# Redesigning a minibinder against an SBF1/SBF2 domain-containing protein

The target is an SBF1/SBF2 domain-containing protein from Scleractinia.

Target sequence: MFPVMKRLLHIFSLFLFRCNQADDFEPAKILMNMCFTFFLEVNKEGEEPARQFIVPYLREQPIWKSLRFWNAAFFDAVHSEREIPAISRDVWHSWSPQEQSEYKECDKNSTFAKLGTFLSNMKAFGLSNDTCDEFLHKMSTIADLSDGK

Starting binder: NPTEVVILDSKDEMKEFVKEAKEEARENGDDDDLYVILVVDGGNPALYFIPIDGNDDVDPDDYVRLTPPTNSEFAIKLLARFVRSLQRFLEQ

The two are predicted to dock like this:
């Protein structure tokens, strides 16, 4: 079973290497989400099946220290992978002020929930509290575009 | 070493595929192939990593697999994205 794990971790490493070569963060985004969605289940004859987290095997990879990666991934989560549907200008203008306000609040709450998830993921990959605080402040400003300084 | 990506409709189909792949590897003297198998069993997805070695007594039941704590549309889509990304990577 160790050879299979070695082959699997090599595949993950090649995925992450691509991010550095082509400025393509898609492989790292996929692996980040897989780390928090799936267990590695290892089955070897004569042994009990074992579940493992993926993160310990990937934590030392350099991509996780890149704020460029985390910024791009958060932007995609908020804008390209929305949970709350984007609406057209015409639909927006057909809504009452109360409906408009409720939509904005729901969208803002969804964005801040995603921010919380990203901070948890960043800490799991070993980013310092200072780095996470910097990310929180920067992204909170961007996510709440209606707020003044 | 070669890595192959396969999409199958059930765990039973996967077991038959692995059995046939092992028999073929033994007959041809093939070694150390890795199969990445996405099983899409009626909304119960699993991604298997199965070594095939015709020169060894590697048990076809030896595997590493990715399983979610609960099945969800997000988990299914995520496995599909991984499989697609891996296929594109192997074509390079």
């Amino acid at each position: 079973m160790f050879p299979v794990m070695k082959r699997l971790l090599h595949i993950f490493s090649l995925f992450l290497f691509r991010c550095n070569q082509a400025d393509d963060f898609e492989p790292a985004k996929i692996l980040m989400n897989m780390c928090f969605t799936f267990f590695l289940e290892v089955n070897k004859e004569g042994e009990e099946p074992a579940r493992q987290f993926i993160v310990p095997y990937l934590r030392e990879q350099p991509i996780w220290k890149s704020l460029r990666f985390w910024n791009a991934a958060f932007f995609d989560a908020v804008h390209s992978e929305r949970e709350i549907p984007a609406i057209s200008r015409d639909v927006w203008h057909s809504w009452s002020p109360q409906e408009q306000s409720e939509y904005k609040e729901c969208d803002k709450n969804s964005t801040f929930a995603k921010l919380g998830t990203f901070l948890s993921n960043m800490k799991a990959f070993g980013l310092s509290n200072d780095t996470c605080d910097e990310f929180l402040h920067k992204m909170s400003t961007i996510a709440d575009l209606s707020d003044g300084k | 070493n070669p890595t192959e990506v396969v999409i199958l409709d059930s765990k039973d189909e996967m077991k038959e595929f692995v059995k046939e792949a092992k028999e073929e590897a033994r007959e041809n003297g093939d070694d150390d192939d890795l199969y990445v198998i996405l099983v899409v069993d009626g909304g119960n997805p699993a991604l298997y990593f199965i070594p095939i070695d015709g020169n060894d007594d590697v048990d076809p039941d030896d595997y590493v697999r990715l399983t979610p704590p609960t099945n969800s549309e997000f988990a299914i889509k995520l496995l599909a994205r991984f499989v697609r990304s891996l296929q594109r990577f192997l074509e390079q």

All structures are computed, and the effect of each swap is inferred from a prediction of the interface rather than measured.

## Step 1: D32F/L34Y

Predicted affinity holds level with D32F/L34Y. The binder's loop residue D32 makes a salt bridge and a backbone hydrogen bond with target R7, whereas F32 only grazes it. On the binder's second strand, L34 rests against R7, and the larger Y34 also reaches target V4 and I11. The added packing may offset the lost polar contacts, but neither swap is tested alone. The starting design remains the current lead.

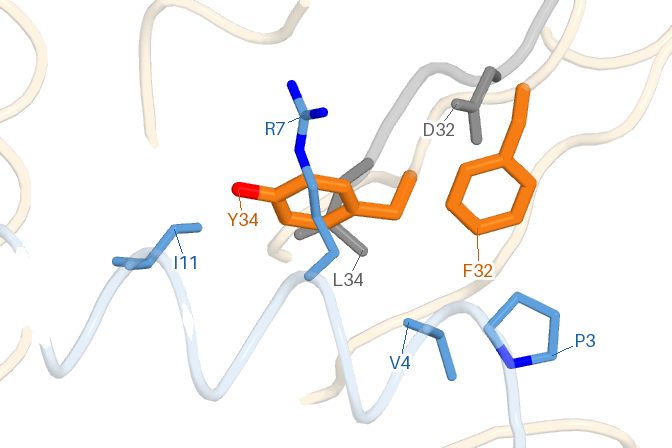
D32F and L34Y near target P3, V4, R7 and I11, with old side chains in gray, new ones in orange and target residues in blue. Only one of the repeated predictions is pictured each time, with dashes for its possible hydrogen bonds; the text goes by what most predictions agree on, which may be fewer bonds.

## Step 2: D61E/Q92S

D61E/Q92S leaves the modelled interaction about as strong as before and is not kept. Both positions lie in binder loops. E61 retains the backbone hydrogen bond to target N43, while S92 turns a marginal contact with target R18 into a hydrogen bond, to no evident net benefit.

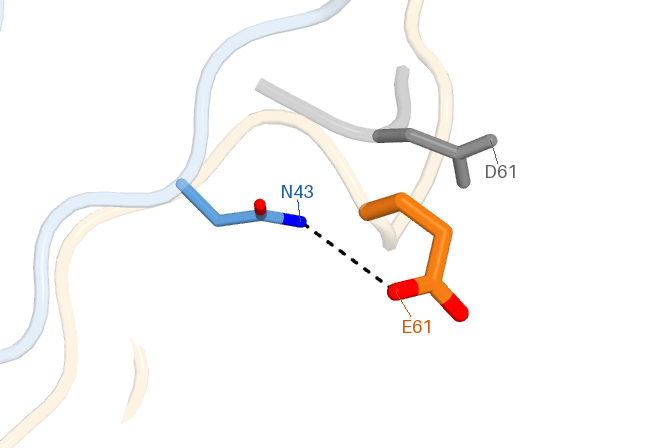
D61E beside target N43.

## Step 3: V64M

V64M is expected neither to help nor to hurt, so valine stays. On the binder's fourth strand, V64 touches target M1, V4 and M5. The longer methionine gives up M1 and reaches target L40 and V42, while two hydrogen bonds disappear elsewhere and another forms. This greasy patch seems to accept either hydrophobic side chain.

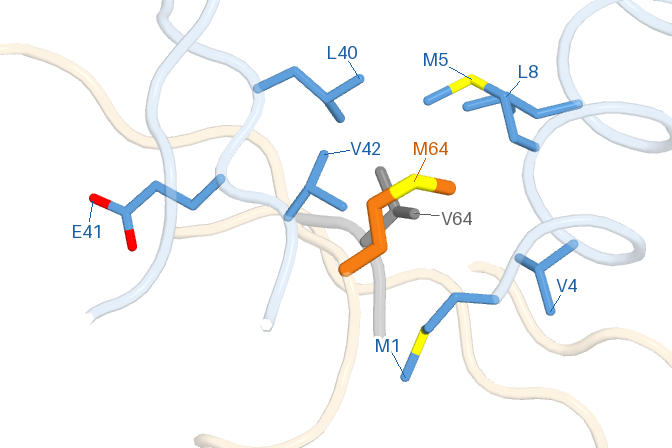
V64M among target M1, V4, M5, L40 and V42.

## Step 4: F74L/F89R

With F74L/F89R, predicted affinity decreases, and the pair is dropped. Both residues sit on the binder's second helix. F74 lies against target N33 and T37, but the smaller leucine finds no lasting contact. F89 covers target L14 and F15; arginine keeps F15, loses L14 and forms a salt bridge with target D24. That bridge apparently cannot repay the lost aromatic packing, although either swap could be responsible.

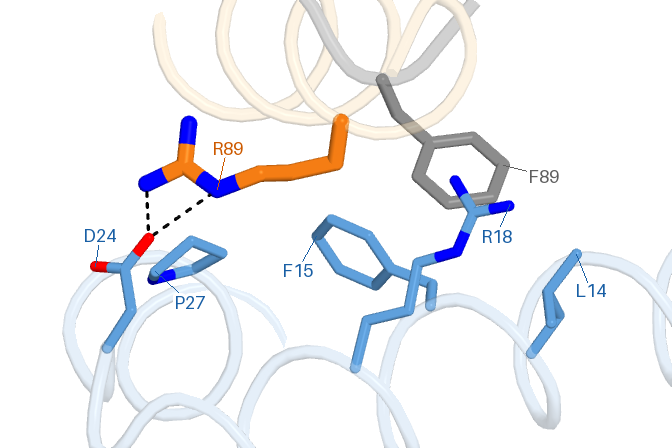
F89R with target L14, F15, R18, D24 and P27.

## Step 5: T67V

T67V makes little difference to predicted affinity and is set aside. This fourth-strand residue pairs with target F39 through a hydrogen bond between backbones. Valine, which is also branched and well suited to strands, preserves that bond, probably explaining the tolerance.

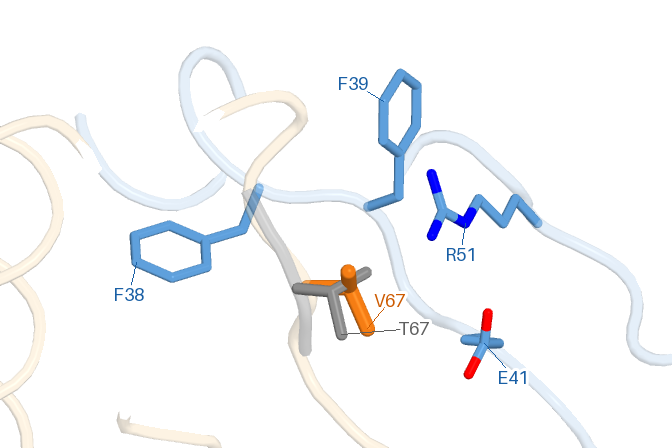
T67V near target F38, F39, E41 and R51.

## Step 6: N1G

The modelled interaction gets stronger with N1G, and this design becomes the current lead. The binder's first residue only brushes target R7, whether asparagine or glycine, so its own contacts do not explain the gain.

Elsewhere, binder T3, V64 and L79 gain packing against target I11, V42 and M34, respectively, while binder F74 leaves target N33. A small resettling of the interface may be involved.

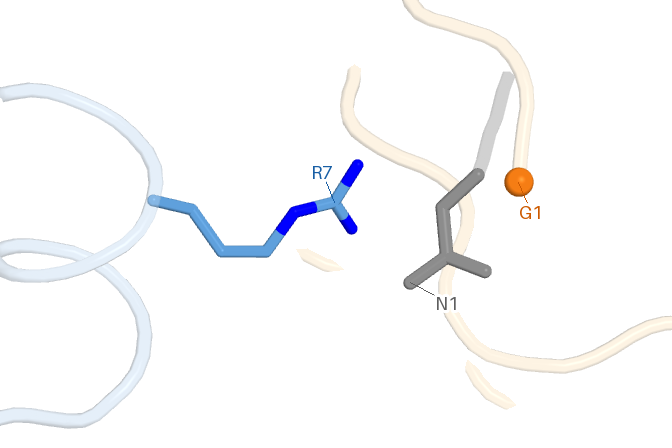
N1G beside target R7.

## Step 7: P2V/F82L

P2V/F82L is expected to hurt binding and is not carried forward. Binder loop position 2 has only a glancing contact with target R7 before and after. By contrast, F82 on the second helix nestles among target F12, F15, I30, L31 and M34, and leucine loses F12 and L31. This points toward F82L, though the pair alone cannot establish the cause.

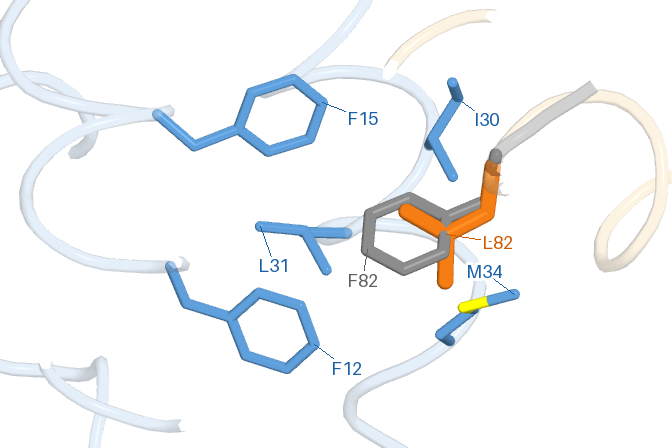
F82L, from the double swap, among target F12, F15, I30, L31 and M34.

## Step 8: F82L

On its own, F82L also makes the modelled interaction weaker, so the current lead keeps F82. Leucine again misses target F12 and L31, and binder F74 and L78 again lose target T37. P2V is therefore not needed for a loss. Leucine is hydrophobic, but it seems too small to fill the space that the ring occupies.

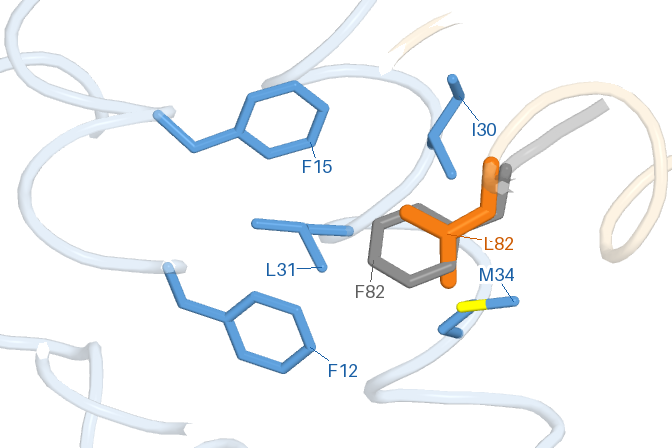
The single swap F82L with target F12, F15, I30, L31 and M34.

## Step 9: D32Q

Predicted affinity decreases with D32Q, and aspartate is retained. Glutamine preserves the binder loop's backbone hydrogen bond to target R7 but, being neutral, loses the salt bridge. Some packing on target I11, L31 and M34 also goes.

The negative charge probably matters here. Its removal in step 1 carried no net predicted cost, but there L34Y may have compensated.

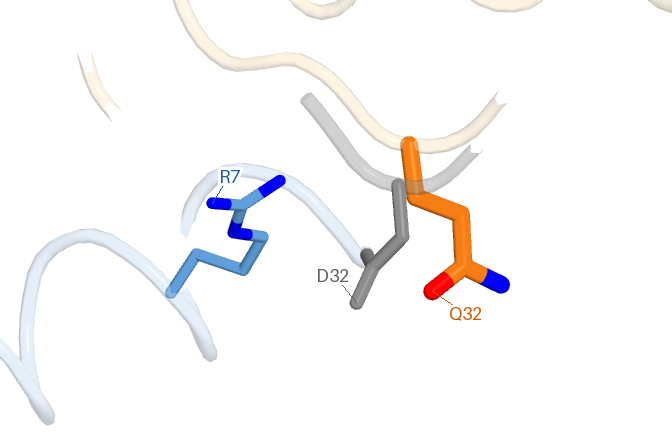
D32Q next to target R7.

## Step 10: V64K/P68V

V64K/P68V makes the modelled interaction much weaker and is discarded. In the current lead, binder V64 contacts target V4, M5 and V42; lysine keeps only M5. Nearby binder D62 also loses its contacts with target K44 and E45. Further along the fourth strand, position 68 touches target F38 as either proline or valine.

Placing a charge in a hydrophobic patch is a likely cause, especially as methionine is tolerated there. Losing proline's backbone rigidity could also contribute.

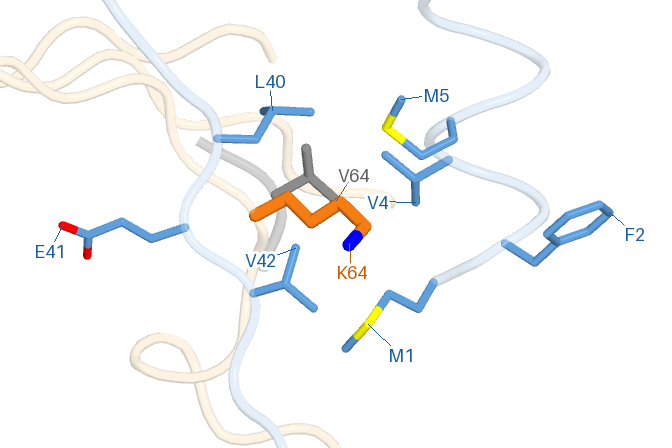
V64K among target F2, V4, M5, L40 and V42.

## Step 11: T67Y

With T67Y, predicted affinity is essentially unchanged, and threonine stays. Tyrosine keeps the backbone pairing with target F39, lies against F39 and E41, and trades a hydrogen bond to E41 for one to target R51. Meanwhile, binder V64 and L66 lose packing on target V42 and F38. As with valine, the preserved backbone bond seems to count for more than the side chain.

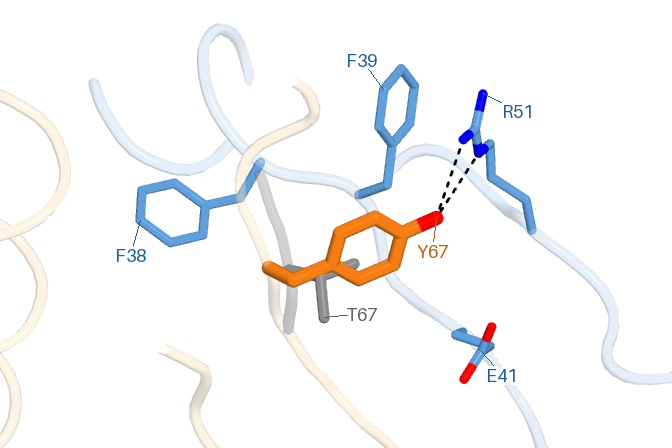
T67Y alongside target F38, F39, E41 and R51.

## Step 12: V36I

V36I is expected to help binding and joins N1G in the current lead. Neither valine nor isoleucine at this second-strand position makes a persistent contact with the target. The one new contact is between binder F49 and target F12. The extra carbon may adjust the binder's internal packing and so reposition F49, but that is an inference.

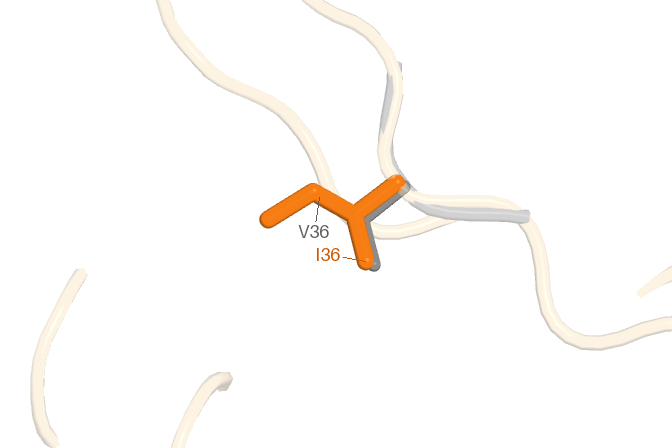
V36I in the binder, with no target residue close enough to be drawn.

## Step 13: F82Y

Predicted affinity decreases sharply with F82Y, which is rejected. In the current lead, binder F82 touches target F12, I30, L31 and M34. Tyrosine loses L31 and picks up F15, and binder F49 loses its new contact with F12.

These modest shifts hardly account for so large a drop. More plausibly, the added hydroxyl is crowded or buried without a hydrogen-bond partner. Together with F82L, this suggests a pocket that selects for both size and nonpolar character.

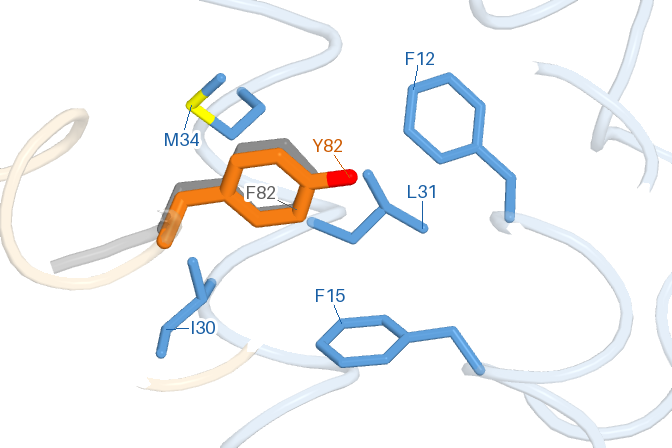
F82Y surrounded by target F12, F15, I30, L31 and M34.

## Step 14: D61K/P69K

With D61K/P69K the modelled interaction gets stronger, and both swaps enter the current lead. They sit in the loops flanking the binder's fourth strand. P69 touches only target F39, whereas K69 packs against T37, F38, F39 and F53, hydrogen-bonds to the backbone of F36, and pairs its own backbone with that of T37. Unlike proline, lysine has a backbone NH to donate, which may let the strand pairing extend.

K61 keeps the backbone hydrogen bond to target N43 and adds contact with E45, where a positive charge should be more welcome than a negative one. The contacts change more at position 69, but neither swap can be credited alone.

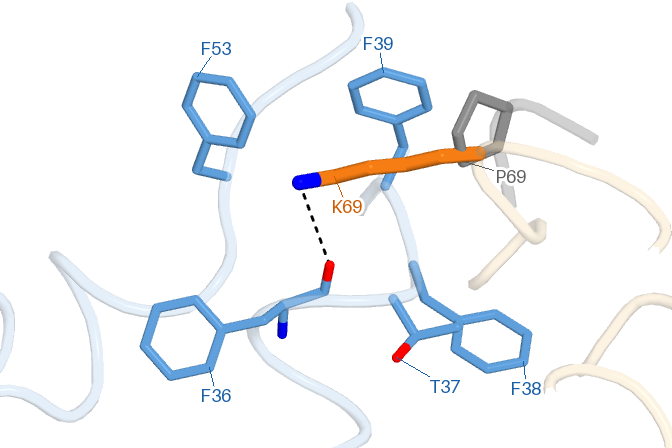
P69K with target F36, T37, F38, F39 and F53.

## Step 15: K61R/Y63F

K61R/Y63F has no appreciable effect on predicted affinity and is not adopted. Binder R61 adds a salt bridge with target E45, perhaps too exposed to water to be worth much. On the fourth strand, F63 keeps both the backbone pairing and the packing that Y63 has with target N43, suggesting that the hydroxyl is dispensable.

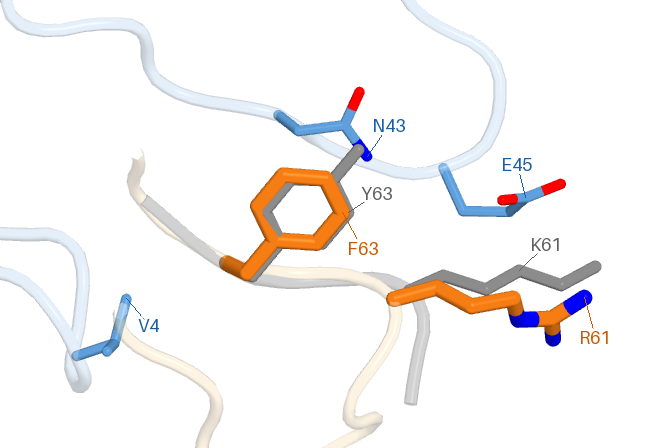
K61R and Y63F near target V4, N43 and E45.

## Step 16: P51S

The modelled interaction stays much the same with P51S, so proline remains. On the binder's third strand, P51 leans on target V4, which serine scarcely reaches. Binder V64 regains contact with V4, possibly making up the difference.

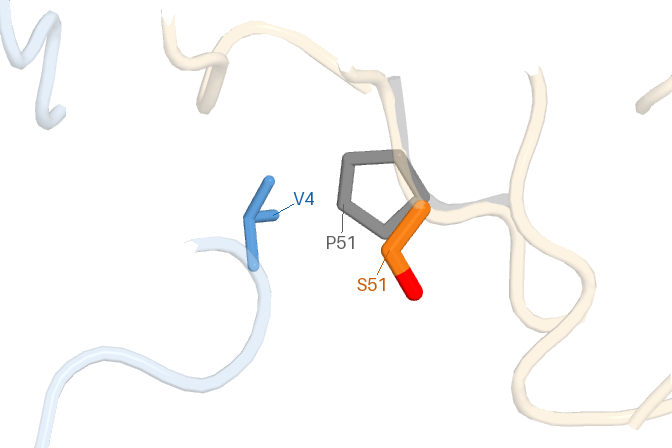
P51S beside target V4.

## The resulting design: N1G/V36I/D61K/P69K

The best design is the lead from step 14. Its predicted affinity is far higher than that of the starting binder, and its interface is modelled with confidence.

Final binder: GPTEVVILDSKDEMKEFVKEAKEEARENGDDDDLYIILVVDGGNPALYFIPIDGNDDVDPKDYVRLTPKTNSEFAIKLLARFVRSLQRFLEQ

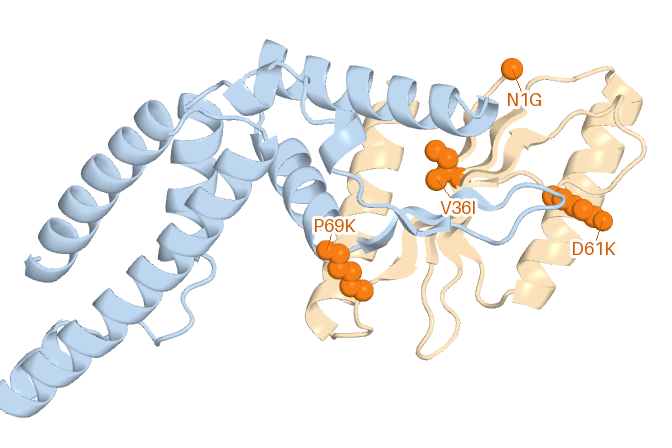
The final complex, with the target in pale blue, the binder in pale orange and the swaps N1G, V36I, D61K and P69K as orange spheres.

## What this target wants from a binder

The predictions favor a binder strand that pairs with the target's backbone, with binder positions 63, 65, 67 and 69 opposite target N43, E41, F39 and T37. Side chains at 63 and 67 have some latitude, while 64 appears to need a hydrophobic one, such as valine or methionine. Lysines at 61 and 69 are favored as a pair.

They also favor a helix with a hydrophobic face, formed by binder F74, L78, L79, F82 and F89. Position 82 prefers phenylalanine to both leucine and tyrosine in the pocket lined by target F12, F15, I30, L31 and M34. Near target R7, binder position 32 does better as aspartate than as glutamine, although the final model shows only its backbone hydrogen bond. Binder G1 and I36 are favored too, apparently indirectly.

The predictions argue most strongly against F82Y and V64K/P68V, and also against F82L, D32Q and F74L/F89R. Broadly, they favor keeping the hydrophobic patches well filled and free of added polar or charged groups.